Designing a minibinder against a bacterial DUF2267 domain-containing protein

Target sequence: MSMTGLDVFDSTIQKTNTWLKEIREALHLDDHVGNSPHPEETARRYAYHVLRAVLHQLRDRLTVEEAAQFAAQLPLLVRGIFFEGWDPTDKPLRLRHEEDFLMPIQEELHQIGLTISPQQAARVVFEVLNRHISAGEIADVRAMLPKAIRHLWPEPSAQTA

Starting binder sequence: MELYLDNNPEIVFYFLEMALERAEKIRRSKSLTDKQKKQLFELAEEEAVAALKYFKKKGDKEEYEKALKVYEKTMKAIQ

Backbone model:
């Protein structure tokens, strides 16, 4: 929708920045920048990798059809993040344990110097998804996840900010 | 990839290139069905159109011509 005078890419940039800001604030990422010479940039980079890591683990547990349907509701730049590096050949992954979901998230964040709970990272991203994606699509995607992983994703509720 | 996403043409061009890369990968897939490919191509088309409209609106002729070439390759892959 470009009715506000913004084109689709101006709108998706604004929406993506909103998602990243929500993640940054909910995980208190500014507290994790340490002695970075560029603390603002570092906190933003952390939020990006949190979003990317969680979306990739979610993506890889969806069928091609489910991934396409879910991605259709993402802001276009977030959709680009979601599909980055995607190989549909072996999807959905049959890795059903919570640790199978969380360890790759932890590994990605560790590589950029961010030490936080991967469980909390997943929860925060899922809450951001609940705020921005239709409740029906959220329910459909949650139902596809193994029970052990679904626990990380609270149901949409009236507790949105 | 930079997180400071405010009206950065380089980010939009990167996004357009990723849409092309994805469309070409989808086209060459031997494991995806025609229905799955169609569904994924619709997303890639939307992305390429949006990126091209961005460059058309911003007025930089050289950037638009570069984006148009990538857009045209994307549409060929989708055919």

Every structure and every effect on binding described here was a computational prediction, and none was measured.

The Leu43→Asp + Ala50→Leu variant was compared with the starting binder, and its predicted binding was far worse. Leu43, on the binder's second helix, had rested against target Ala68, Ala72 and Phe83. Aspartate only grazed Ala68, and its charge was probably a poor fit for this nonpolar patch. Leu50 kept little of alanine's packing on target Val8 and Phe9, and the binder shifted position. Both mutations were dropped.

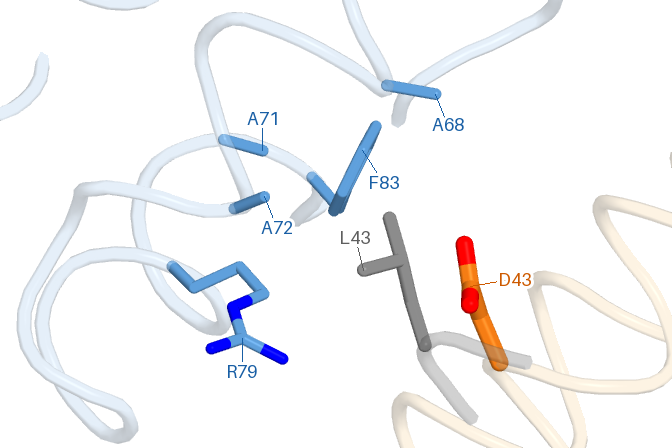
Leu43→Asp near target Ala68, Ala72 and Phe83, with the old side chain in gray, the new one in orange and target residues in blue. Throughout, dashed lines are the polar contacts of just the one model drawn; the text counts only contacts that most of the models share.

Leu3→Met + Glu46→Ala + Lys57→Leu lowered the predicted affinity. Met3 still lay against target Tyr48, and Leu57 found target Leu6. Alanine at 46, however, gave up both the packing on target Leu76 and the salt bridge to target Arg79, and binder Glu47 lost its own bridge to that arginine. Leaving Arg79 without either partner was a plausible cause.

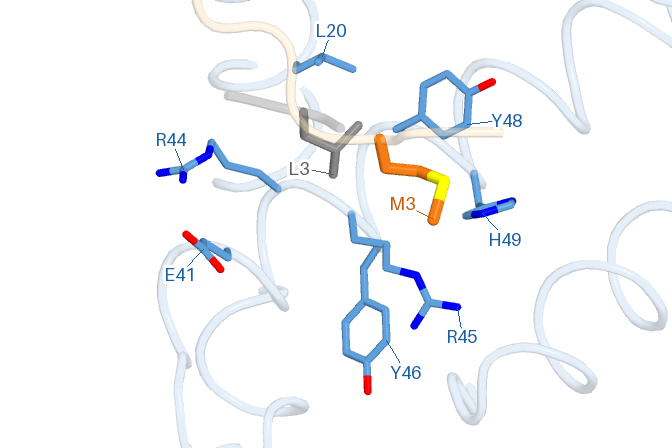
Leu3→Met near target Arg44, Arg45 and Tyr48.

Given Phe15→Met + Arg22→Asn + Glu47→Met, the binder was expected to bind far worse. Phe15, on its first helix, had touched target Phe9, Leu76, Leu77 and Gly80, while Arg22 had leaned on target Phe83 and Glu47 had paired with target Arg79. The variant could not be placed reliably on the target, so there were no new contacts to show which change mattered most.

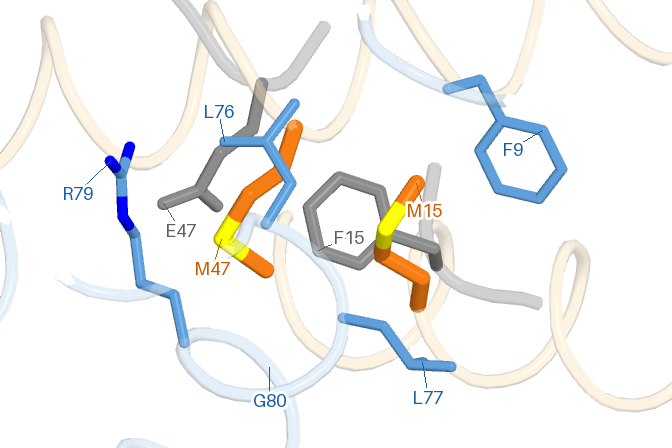
Phe15→Met and Glu47→Met with target Phe9, Leu76, Leu77, Arg79 and Gly80.

Relative to the starting binder, Met1→Ile + Gln36→Phe was predicted to bind far worse, again with no trustworthy placement. Met1 had made no lasting contact, whereas Gln36 had packed against target Val64 and Glu65 and hydrogen-bonded to the latter. A phenylalanine side chain cannot make that bond, so position 36 was the likelier cause.

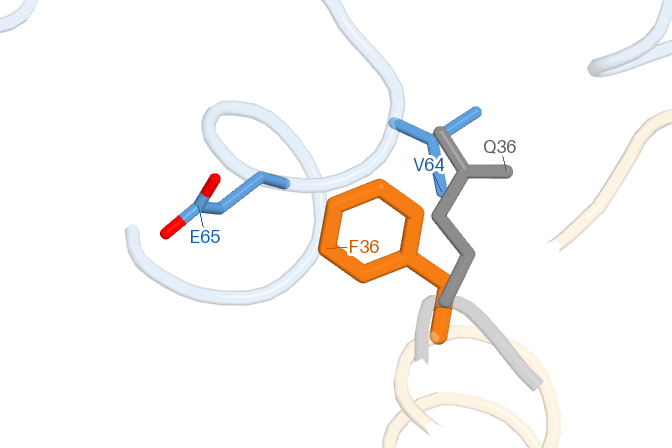
Gln36→Phe beside target Val64 and Glu65.

With Leu3→Met + Val12→Ala + Leu43→Met, the modelled interaction was weakened. Met43 traded target Ala72 for Ala71 and Arg79, and Met3 left target Tyr48. Ala12 still touched target Phe9, but binder Ala50 and Ala51 no longer did. Looser packing around that aromatic ring may have outweighed the longer reach of Met43.

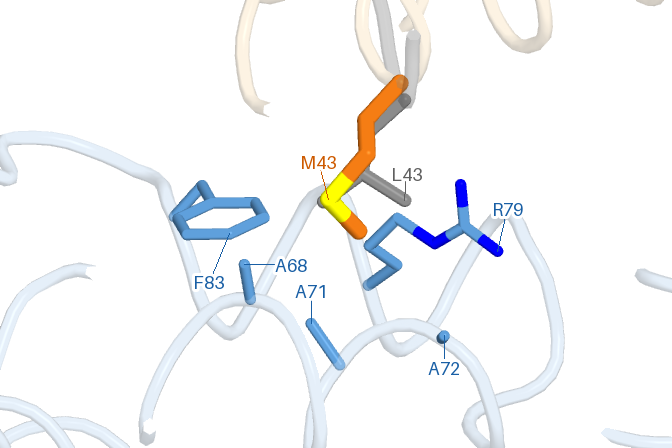
Leu43→Met among target Ala68, Ala71, Ala72, Arg79 and Phe83.

The Val12→Tyr + Leu32→Tyr variant was judged far worse in predicted binding. Tyr32, in the loop between the binder's helices, kept leucine's contacts with target Val64 and Pro88 and added a hydrogen bond to the backbone of target Thr89. Tyr12 reached target Ile13 and Leu77, but exchanged valine's packing on target Phe9 for a hydrogen bond to its backbone. Binder Phe15 also lost Phe9, suggesting that the bulkier neighbor had disturbed the fit.

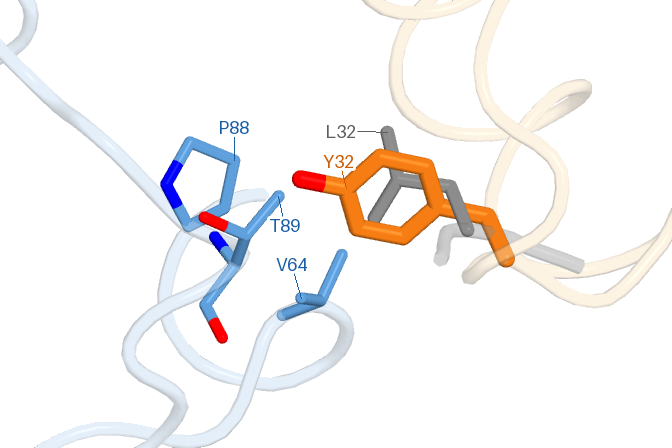
Leu32→Tyr with target Val64, Pro88 and Thr89.

Ser29→Thr + Lys57→Arg raised the predicted affinity. Lys57, on the second helix, had only brushed target Asp7, but arginine formed salt bridges with both Asp7 and Asp10. Its broad, charged tip can engage neighboring carboxylates, which made it the more likely contributor, since Thr29 merely grazed target Thr89. Both mutations were carried forward in the new best design so far.

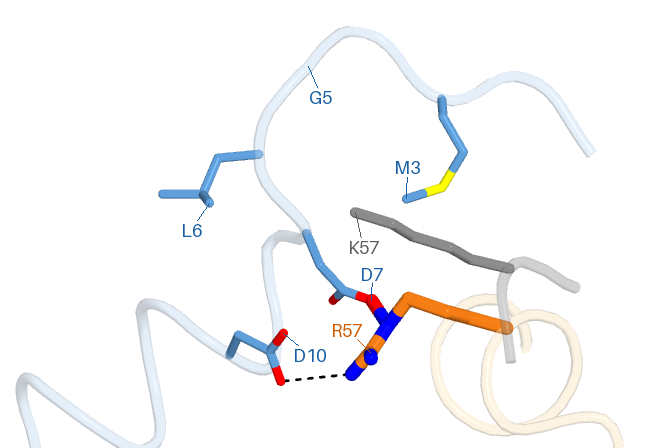
Lys57→Arg near target Gly5, Asp7 and Asp10.

Given Asn8→Leu + Leu43→Phe + Lys53→Glu, the binder was expected to bind better still. Phe43 kept leucine's contacts with target Ala68, Ala72 and Phe83 and extended to Ala71 and Arg79, as a broad ring can on a surface lined with small alanines. Leu8 packed on target Ile13, where asparagine had made no stable contact, and position 53 stayed off the interface. Binder Asp6 gained a salt bridge to target Arg44, while Glu47 lost its bridge to Arg79. The credit could not be divided, and all three mutations joined the best design so far.

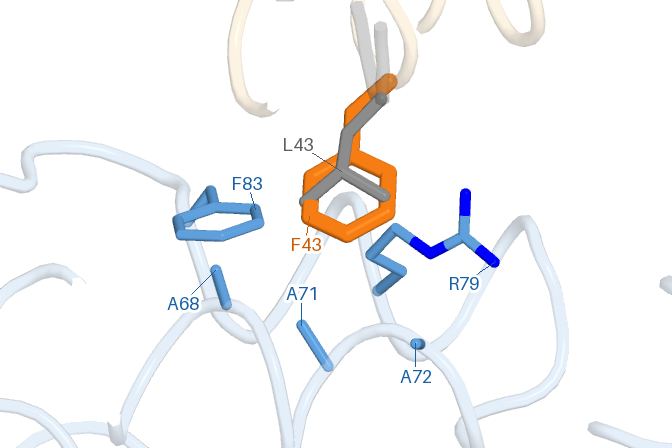
Leu43→Phe among target Ala68, Ala71, Ala72, Arg79 and Phe83.

Relative to the best design so far, Leu3→Met + Met18→Asn was predicted to bind about the same. Leu3 had by then only a glancing contact with target Tyr48, and methionine settled on target Ile13 and Leu77 instead. Asn18 gave up most of methionine's packing on target Glu84, and binder Ile11 lost Leu77. Gains and losses may have cancelled, and neither mutation was kept.

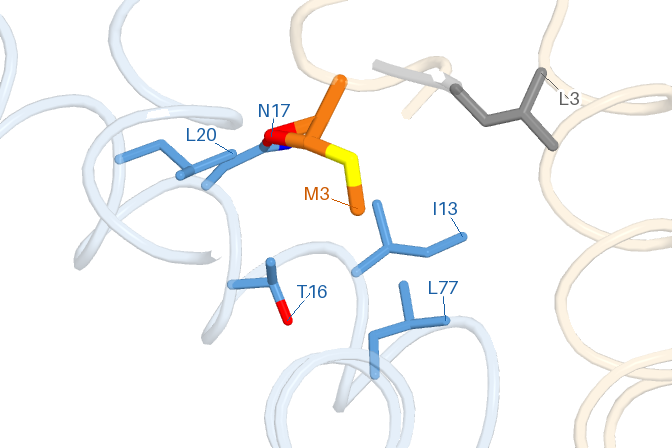
Leu3→Met near target Ile13 and Leu77, with the old binder laid onto the new pose.

With Leu8→Phe + Leu40→Tyr + Phe43→Tyr, the computed interaction was weakened. Both tyrosines hydrogen-bonded to the target's backbone, Tyr40 at Val64 and Ala68 and Tyr43 at Ala68 and Ala72. Tyr40 retained leucine's packing on target Phe83 and Trp86, but Tyr43 lost Phe83 and Phe8 lost target Ile13. The binder's Leu32 and Gln36 also shed contacts. The new hydrogen bonds apparently did not repay the lost packing.

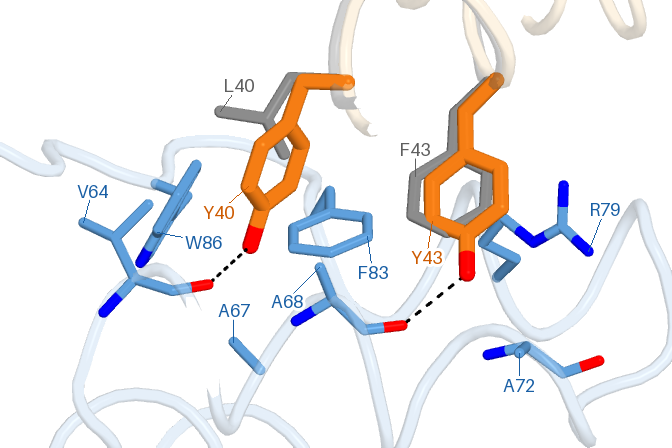
Phe43→Tyr and Leu40→Tyr with target Val64, Ala68, Ala72, Phe83 and Trp86.

The Asp6→Glu + Ala50→Leu variant was scored against the best design so far, and its predicted binding was worse. Glu6 lost the salt bridge to target Arg44 while staying close to the like charge of target Glu41. Leu50 touched target Val8 just as alanine had, but binder Phe15 lost target Gly80 and Glu46 lost target Leu76. The extra bulk may have nudged these neighbors out of place.

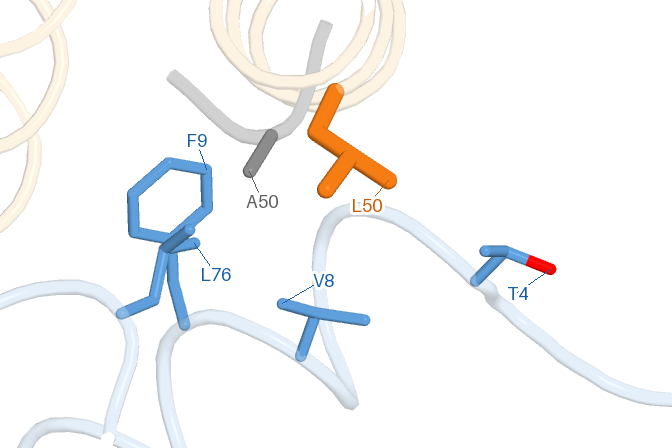
Ala50→Leu near target Val8, Phe9 and Leu76.

Thr29→Asn + Gln39→Trp + Glu47→Gln sharply lowered the predicted affinity. Asn29 turned a faint contact with target Thr89 into a hydrogen bond, and Trp39 added target Glu65 to glutamine's contact with Ala68. Gln47 lost most of the packing on target Leu76, and binder Arg57 lost the hydrogen bond it had by then been making to the backbone of target Gly5. These modest changes did not explain so large a drop.

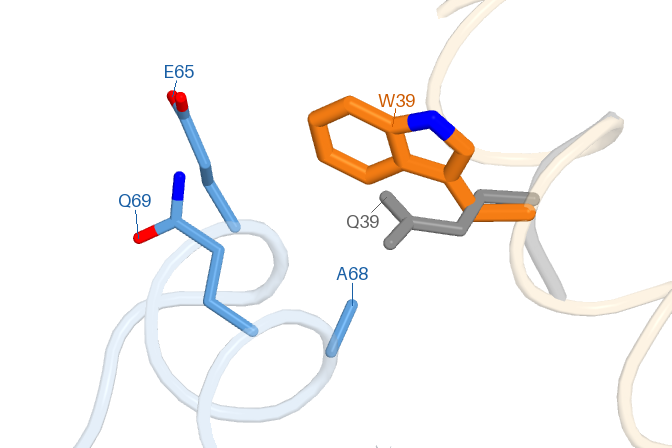
Gln39→Trp beside target Glu65, Ala68 and Gln69.

Given Glu2→Gln + Asp6→Glu, the binder was expected to bind no differently, and the pair was not kept. Position 2 made no regular contact with either side chain. Glu6 again lacked the bridge to target Arg44, so that bridge seemed dispensable. This pointed to Ala50→Leu as the likelier cause of the earlier decline with Asp6→Glu + Ala50→Leu.

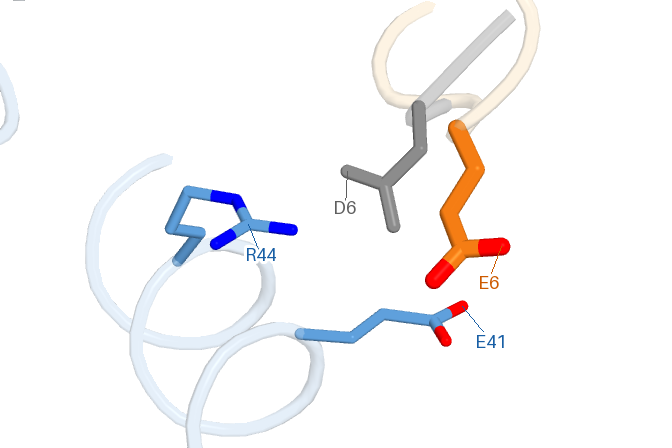
Asp6→Glu with target Glu41 and Arg44.

Relative to the best design so far, Leu8→Ile + Glu47→Pro was predicted to bind worse. Both new residues kept their partners, target Ile13 and Leu76 respectively. Proline, however, lacks the backbone hydrogen that a helix needs, and it may have distorted the second helix. In keeping with that, binder Tyr54 lost target Phe9, and Phe15 lost Leu76.

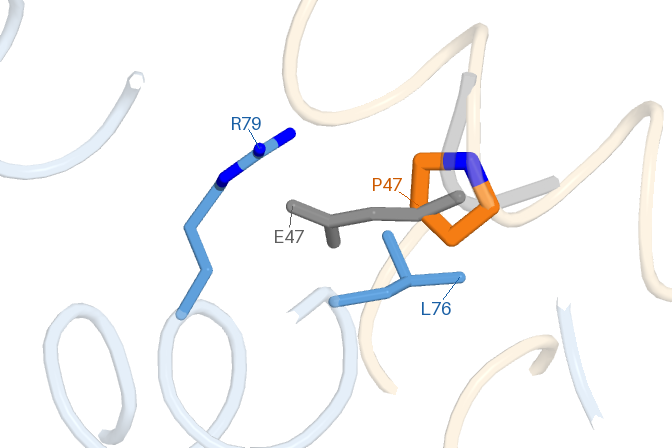
Glu47→Pro near target Leu76 and Arg79.

With Phe15→Ser + Gln36→Gly, the modelled interaction was undermined. Ser15 kept target Phe9 but was too short to reach Leu76, Leu77 and Gly80. Gly36 had no side chain to pack on target Val64 or hydrogen-bond to Glu65. The two mutations stripped separate parts of the interface, and either could have accounted for the result.

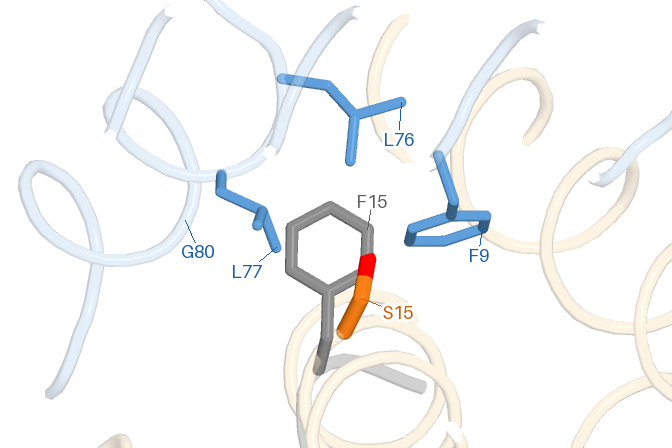
Phe15→Ser with target Phe9, Leu76, Leu77 and Gly80.

The Ser31→Gly + Leu32→Phe + Phe43→Asn variant was judged far worse in predicted binding. Gly31 lost only a light touch on target Thr89, and Phe32 kept target Pro88 but lost Val64. Asn43 replaced all the ring's packing with a hydrogen bond to the backbone of target Ala68. As with aspartate, a short polar side chain seemed unable to cover this patch.

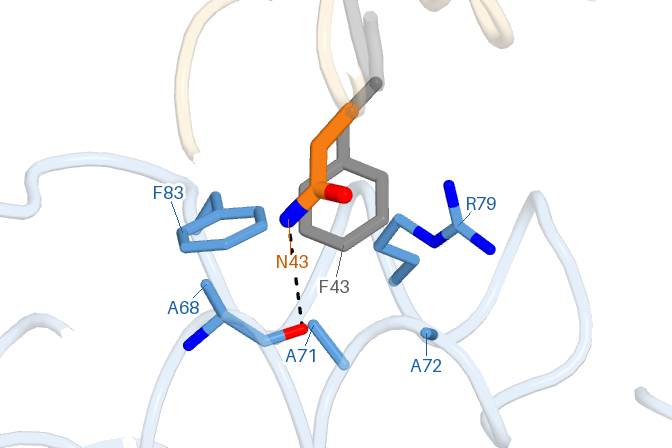
Phe43→Asn among target Ala68, Ala71, Ala72, Arg79 and Phe83.

Phe43→Leu + Arg57→Lys, which restored two starting residues, lowered the predicted affinity. Leu43 no longer reached target Ala71 or Arg79, and Lys57 lost the hydrogen bond to target Gly5 without finding another partner. Binder Glu47 regained its bridge to Arg79, but this did not compensate. The result supported Phe43 and Arg57 as a pair without separating their effects.

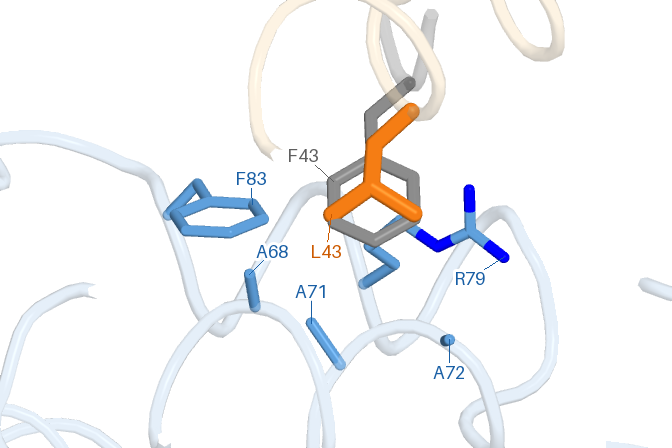
Phe43→Leu among target Ala68, Ala71, Ala72, Arg79 and Phe83.

The best design overall carried Asn8→Leu + Ser29→Thr + Leu43→Phe + Lys53→Glu + Lys57→Arg. It was predicted to bind far better than the starting binder, with a confidently modelled interface.

Final binder sequence: MELYLDNLPEIVFYFLEMALERAEKIRRTKSLTDKQKKQLFEFAEEEAVAALEYFKRKGDKEEYEKALKVYEKTMKAIQ

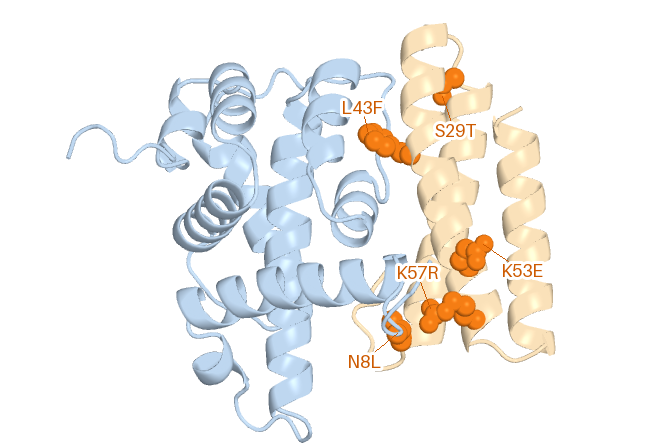
The final complex, with the target in pale blue, the binder in pale orange and the side chains that differ from the start as orange spheres.

Because mutations always came in groups, the preference at any single position remained an inference. The predictions favored nonpolar packing on two target surfaces. On the patch around Ala68, Ala72 and Phe83, they favored phenylalanine at binder position 43, with leucine nearby at 40. On the surface formed by Val8, Phe9, Ile13, Leu76 and Leu77, they favored phenylalanine at binder position 15, leucine at 8, and compact valine and alanine at 12 and 50.

Around these surfaces, the predictions favored arginine at binder position 57, near target Gly5, Asp7 and Asp10, and glutamate at 46 to pair with target Arg79. They also favored glutamine at 36 to hydrogen-bond to target Glu65, and leucine at 32 against target Val64 and Pro88. Binder positions 2, 3, 6 and 18 appeared more forgiving. The changes to avoid, going by the predictions, were polar side chains at 43, loss of the ring at 15, added bulk at 12 or 50, proline within the second helix, and new hydrogen bonds gained at the cost of nonpolar packing.